Scientist: Which surface does this 70-residue minibinder cover? Its target is an aprataxin C2HE/C2H2/C2HC zinc finger domain-containing protein from Cantharellales.

The target sequence is: MSFRSALRTYVLSKSEDLGSDVLLSESEHCITIFDKFPKAMFHFLILLKLSKTITASITTNLSTFLRWDKQVALEYLQHLKHDAEAAKSMIEDEMVKQHGFKWDVFIGFHAVPSMDHVHLHVLSSDLCSPALKKKHHYNSFRPDLGFFLHLEDVLKWFDFPTATPFSKGPTFESKAVIPAQKYEPLLKKDLECFKCQETCKTIPQLKAHLQKEWDEEQSQKSLRDKRSRTKSPEASIS

The starting binder is: GPREKLRHHLEKQPFKNPIEWSEDAIEKAESAIKNGEYGPYTKESLEEMIEYAKETIKISKKELAKVKAR

Colleague: It covers a mix of helices, strands and loops, where hydrophobic side chains lie among charged ones. The structures are computed, and every effect on binding is a prediction from the modelled interface, not a measurement. Each mutant is built on, and compared with, the best design so far, called the template.

Scientist: Take arginine 7 to glutamate, in the binder's first helix. The arginine forms a salt bridge with target Glu94 but also lies against the positive Lys97.

Colleague: That swap is predicted to be highly advantageous, and it enters the template. Glu7 pairs with Lys97, although it now sits near the negative Glu94. The binder shifts, bringing its Pro18 against target Met41 and Trp214, and its Trp21 against Ala40, while its Glu63 loses a salt bridge to Lys212. Both the new pairing and the repositioning may contribute.

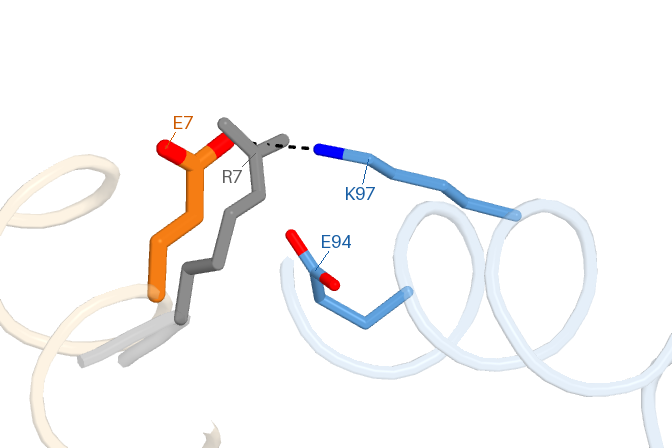
Arginine 7 to glutamate beside target Glu94 and Lys97, with the old side chain gray, the new one orange and target residues blue. Here and below, any dashes link polar atoms that lie close in one sampled model; the description keeps to bonds found in a majority of the models.

Scientist: What about tryptophan 21 to arginine? From the second helix, the tryptophan rests on target Ala40, Met41, Cys128, Ser129 and Pro130.

Colleague: The prediction is severely damaging. The binder can no longer be placed reliably, probably because a flexible, charged side chain replaces a broad ring against uncharged loop residues.

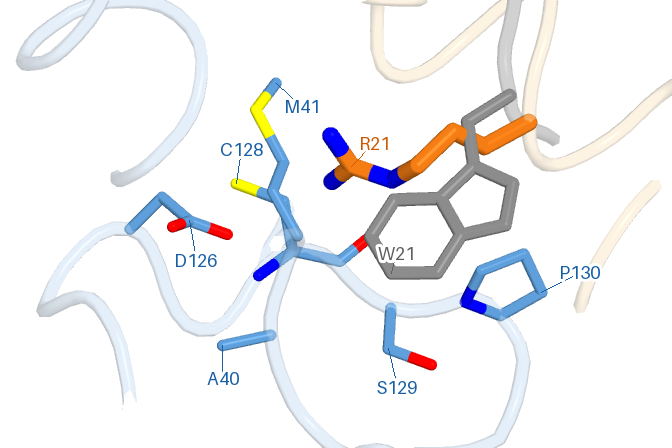
Tryptophan 21 to arginine, overlaid on the earlier pose, with target Ala40, Met41, Cys128, Ser129 and Pro130.

Scientist: And leucine 6 to lysine? This first-helix leucine contacts target Phe44, Met90 and Glu94.

Colleague: It is predicted to be very damaging, and no dependable arrangement emerges. Nearby Glu94 apparently cannot compensate for putting a charge against phenylalanine and methionine.

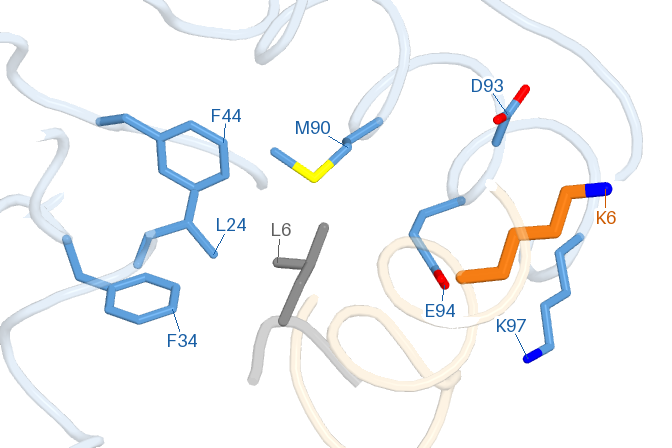
Leucine 6 to lysine, overlaid on the earlier pose, among target residues including Phe44, Met90 and Glu94.

Scientist: In a binder loop, Tyr41 leans on target Phe37. How does tyrosine 41 to aspartate fare?

Colleague: That mutant is predicted to be damaging. Asp41 finds no lasting partner, and the binder moves. Its Pro18 leaves target Met41, Cys128 and Trp214, while its Trp21 gains Lys207 and its Glu63 gains Ala208. The aromatic contact may help hold the binder's orientation.

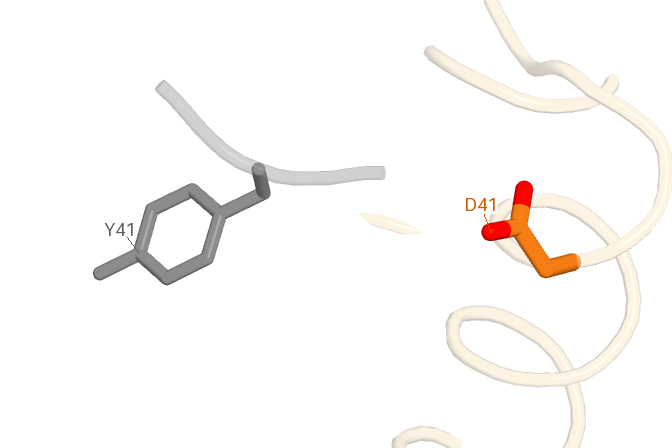
Tyrosine 41 to aspartate, with the old binder overlaid on the new pose and no target residue near enough to draw.

Scientist: What of threonine 56 to isoleucine, in the third helix? The threonine sits against target Lys207 and Ala208.

Colleague: The swap is expected to be strongly damaging, leaving the binder's position uncertain. Perhaps the larger, wholly nonpolar side chain fits poorly where these helices meet.

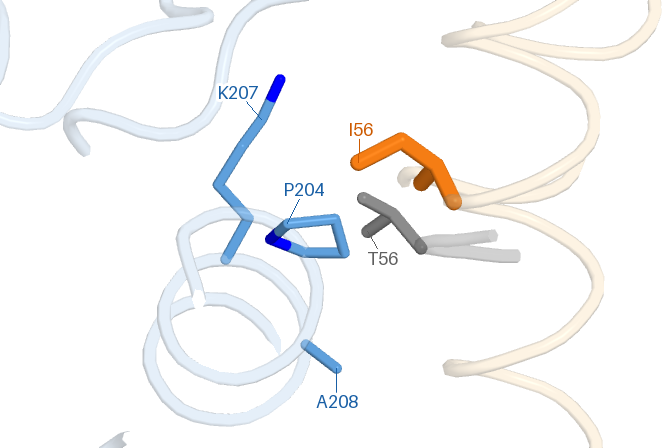
Threonine 56 to isoleucine, with target Pro204, Lys207 and Ala208.

Scientist: On the same binder helix, Met49 touches target Pro130. What happens with methionine 49 to valine?

Colleague: It comes out as severely damaging in the prediction, with no trustworthy placement. Short, branched valine may fail to reach the proline, and it generally suits helices less well.

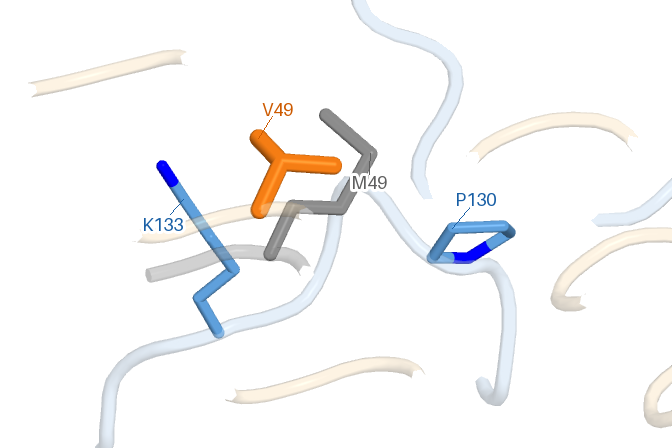
Methionine 49 to valine, with target Pro130 and Lys133.

Scientist: Consider lysine 5 to isoleucine, in the first helix. The lysine hydrogen-bonds to the backbone of target Leu23 and lies along Leu24.

Colleague: This is predicted to be highly damaging. No convincing complex results, which suggests that the position needs reach or a polar, positive tip. Isoleucine offers neither.

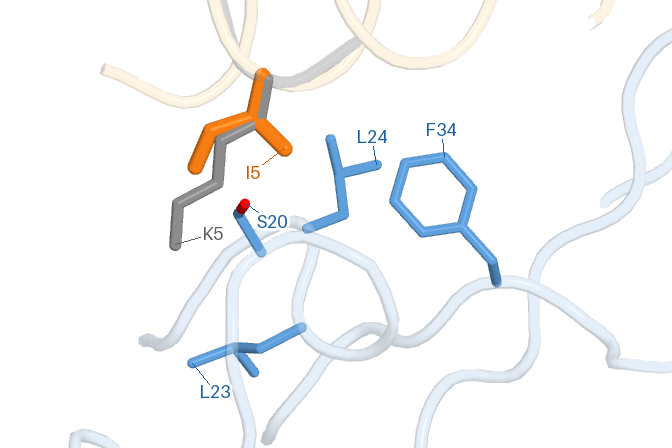
Lysine 5 to isoleucine, with target Ser20, Leu23, Leu24 and Phe34.

Scientist: How about tryptophan 21 to tyrosine, where the binder's ring covers target Ala40, Met41 and Cys128 through Pro130?

Colleague: The computed effect is damaging. Tyrosine keeps those contacts except Ala40. Elsewhere, binder Ser45 and Ser60 lose hydrogen bonds to target Lys133 and Gln211, and binder Tyr52 leaves Ile203. In exchange, binder Phe15 gains a backbone hydrogen bond to His99, and binder Met49 meets Lys133. The smaller ring seems only a partial substitute.

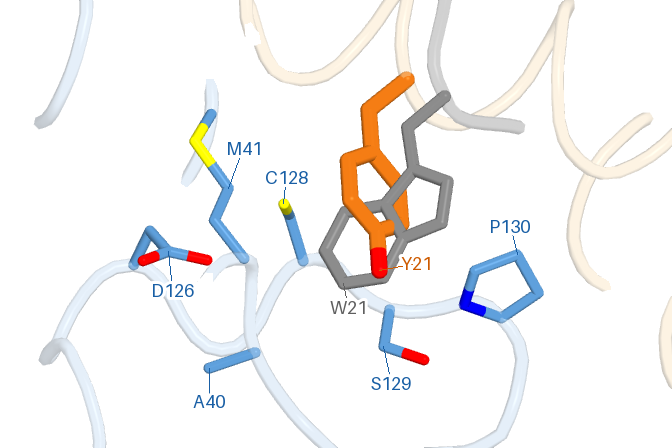
Tryptophan 21 to tyrosine, with target Ala40, Met41, Cys128, Ser129 and Pro130.

Scientist: A helical turn along, binder Ala25 also touches target Pro130. What does alanine 25 to glutamate do?

Colleague: It is predicted to be very damaging. Glu25 makes a salt bridge with target Lys133, and binder Phe15 meets His99, but binder Pro18 comes away from Met41, Cys128 and Trp214. The new charge pair probably cannot repay the lost close packing.

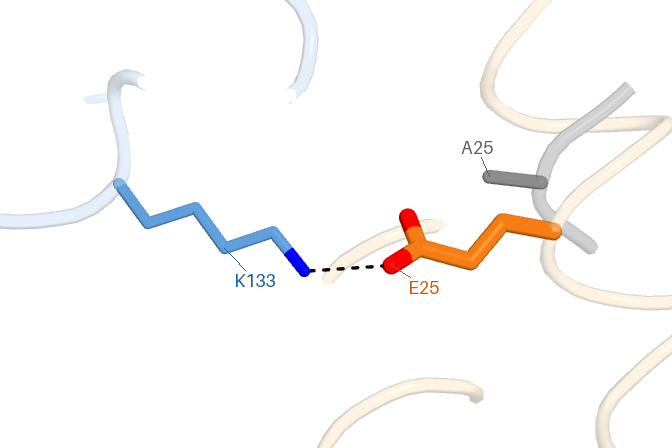
Alanine 25 to glutamate near target Lys133, with the old binder overlaid on the new pose.

Scientist: And lysine 5 to arginine? That is the binder lysine touching target Leu24 and bonding to the Leu23 backbone.

Colleague: Arginine is predicted to be advantageous, so it joins Glu7 in the template. It stays against Leu24, without the Leu23 hydrogen bond. A long, positive side chain seems to suit this spot, though the contacts don't explain why arginine outdoes lysine.

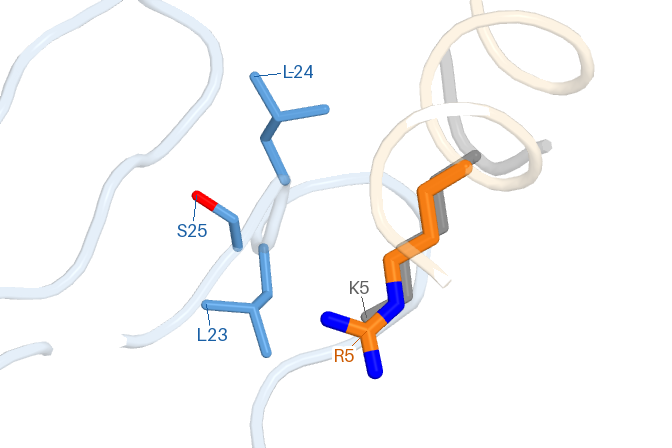
Lysine 5 to arginine, with target Leu23, Leu24 and Ser25.

Scientist: On this template, what comes of tryptophan 21 to arginine? The ring still covers target Ala40, Met41 and Cys128 through Pro130.

Colleague: Again the prediction is severely damaging, and the binder has no reliable position. The apparent need for a large aromatic surface persists.

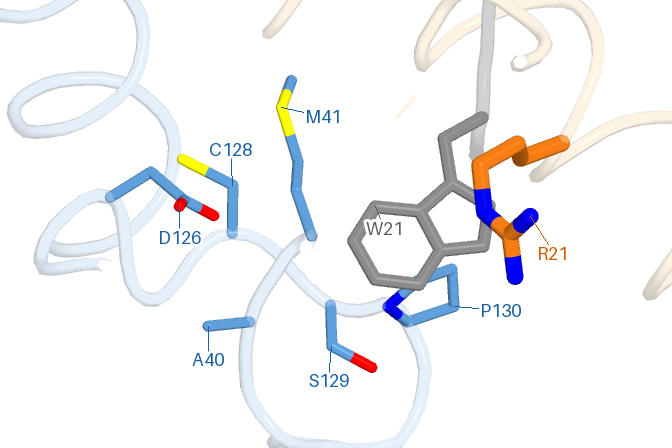
Tryptophan 21 to arginine, overlaid on the template's pose, with target Ala40, Met41, Cys128, Ser129 and Pro130.

Scientist: Binder Pro2 begins the first helix, against target Leu24, Ser25 and Met90. What about proline 2 to glutamate?

Colleague: A strongly damaging effect is predicted, with the docking left unresolved. Proline's compact ring probably suits this largely nonpolar patch better than a carboxylate does.

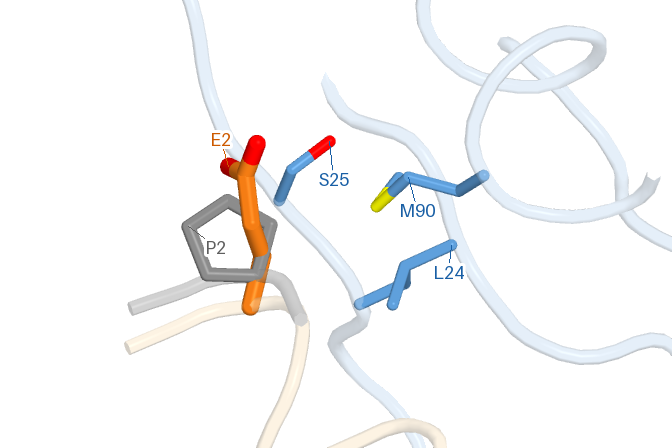
Proline 2 to glutamate, with target Leu24, Ser25 and Met90.

Scientist: In the binder's third helix, Ser60 only grazes target Ala208 and Gln211. How does serine 60 to isoleucine turn out?

Colleague: It is predicted to be highly damaging. Ile60 settles against both residues, but binder Phe15 loses target Met41, binder Pro18 loses Trp214, and binder Ser45 loses its hydrogen bond to Lys133. Extra bulk here may loosen the fit elsewhere.

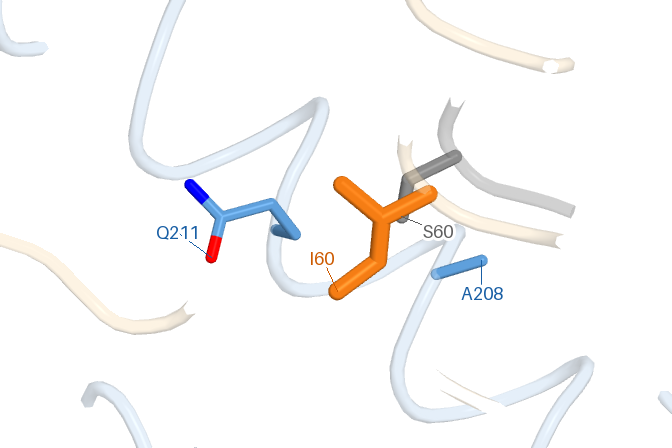
Serine 60 to isoleucine, with target Ala208 and Gln211.

Scientist: What about tyrosine 52 to threonine, on the same helix? The tyrosine rests against target Lys133, Ile203 and Pro204.

Colleague: That swap is predicted to be advantageous, and the template takes it up. Thr52 only brushes those residues, along with target Leu132 and Lys207. A smaller side chain might let the helix sit more comfortably, but these light contacts don't establish the reason.

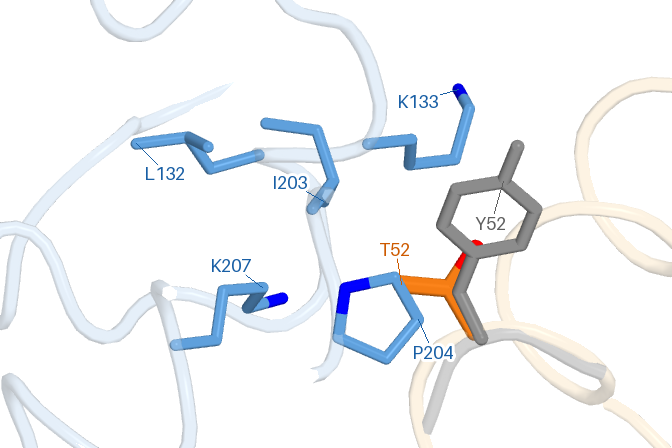
Tyrosine 52 to threonine, with target Leu132, Lys133, Ile203, Pro204 and Lys207.

Scientist: And arginine 3 to lysine, in the first helix? The arginine lies on target Met90 and forms a salt bridge with Asp93.

Colleague: It is predicted to be tolerated, with essentially no change, so the template keeps arginine. Lys3 makes only glancing contact with both, suggesting that a firm salt bridge is dispensable here.

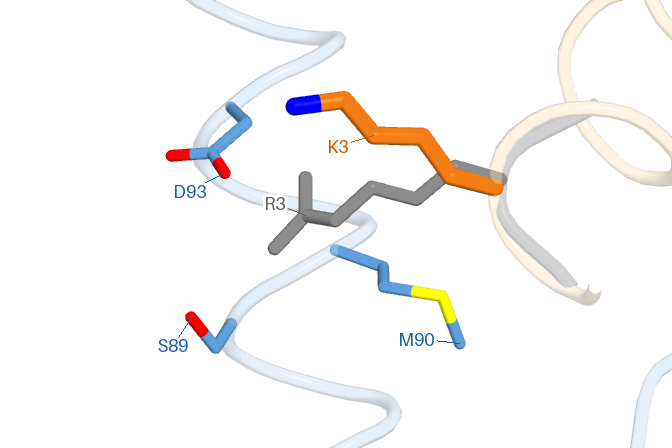
Arginine 3 to lysine, with target Ser89, Met90 and Asp93.

Scientist: In the third helix, binder Glu48 touches target Lys133 and pairs with Lys134. What follows from glutamate 48 to leucine?

Colleague: The predicted effect is neutral, and the template stays as it is. Leu48 lies against both lysines, so contact with their hydrocarbon stems may offset the lost salt bridge.

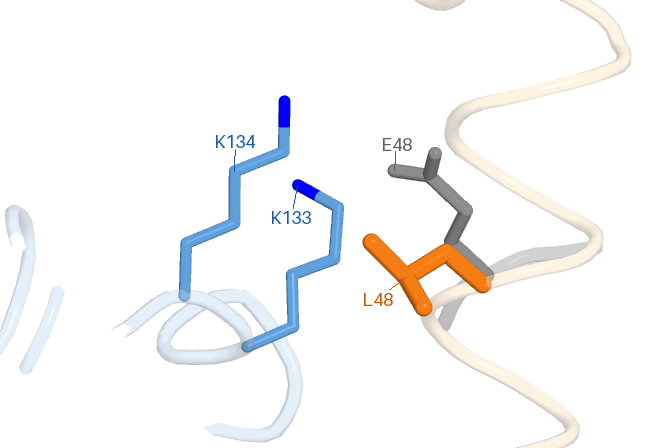
Glutamate 48 to leucine, with target Lys133 and Lys134.

Scientist: Which design is best overall?

Colleague: The one combining arginine 7 to glutamate, lysine 5 to arginine and tyrosine 52 to threonine. Together they are predicted to be highly advantageous over the start, with a confidently modelled interface.

Its sequence is: GPRERLEHHLEKQPFKNPIEWSEDAIEKAESAIKNGEYGPYTKESLEEMIETAKETIKISKKELAKVKAR

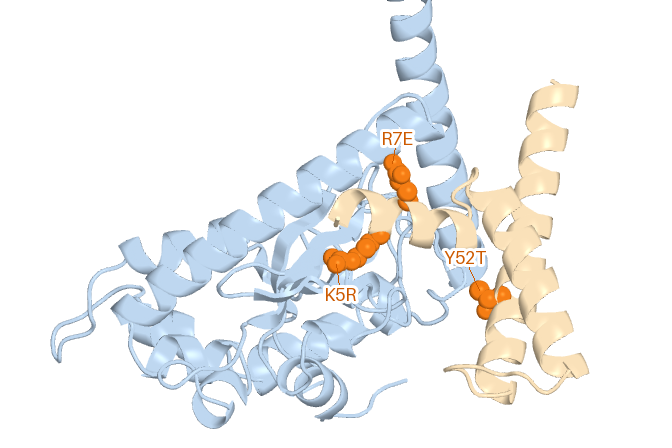
The final complex, with the target pale blue, the binder pale orange and side chains that differ from the start as orange spheres.

Scientist: So what does this target want from a binder?

Colleague: On the binder's first helix, the predictions favor nonpolar Pro2 and Leu6 against the target patch of Leu24, Phe44 and Met90. They also favor Glu7 facing target Lys97, and a long, positive residue at position 5, preferably arginine, which in the final design hydrogen-bonds to the target's Leu24 backbone.

Against the target's loops, they favor the binder's broad Trp21 ring across Met41 and Pro130, small Ala25 and flexible Met49 beside that proline, and aromatic Tyr41 on Phe37. Binder Pro18 also appears to matter, since several damaging mutants lose its contact with target Trp214. Facing the target helix from Ile203 to Gln211, small polar side chains are preferred at binder positions 52, 56 and 60.

Binder position 3 accepts lysine, and position 48 accepts leucine. The predictions argue against charges at positions 2, 6, 21, 25 and 41, smaller side chains at 21 and 49, and isoleucine at 5, 56 or 60.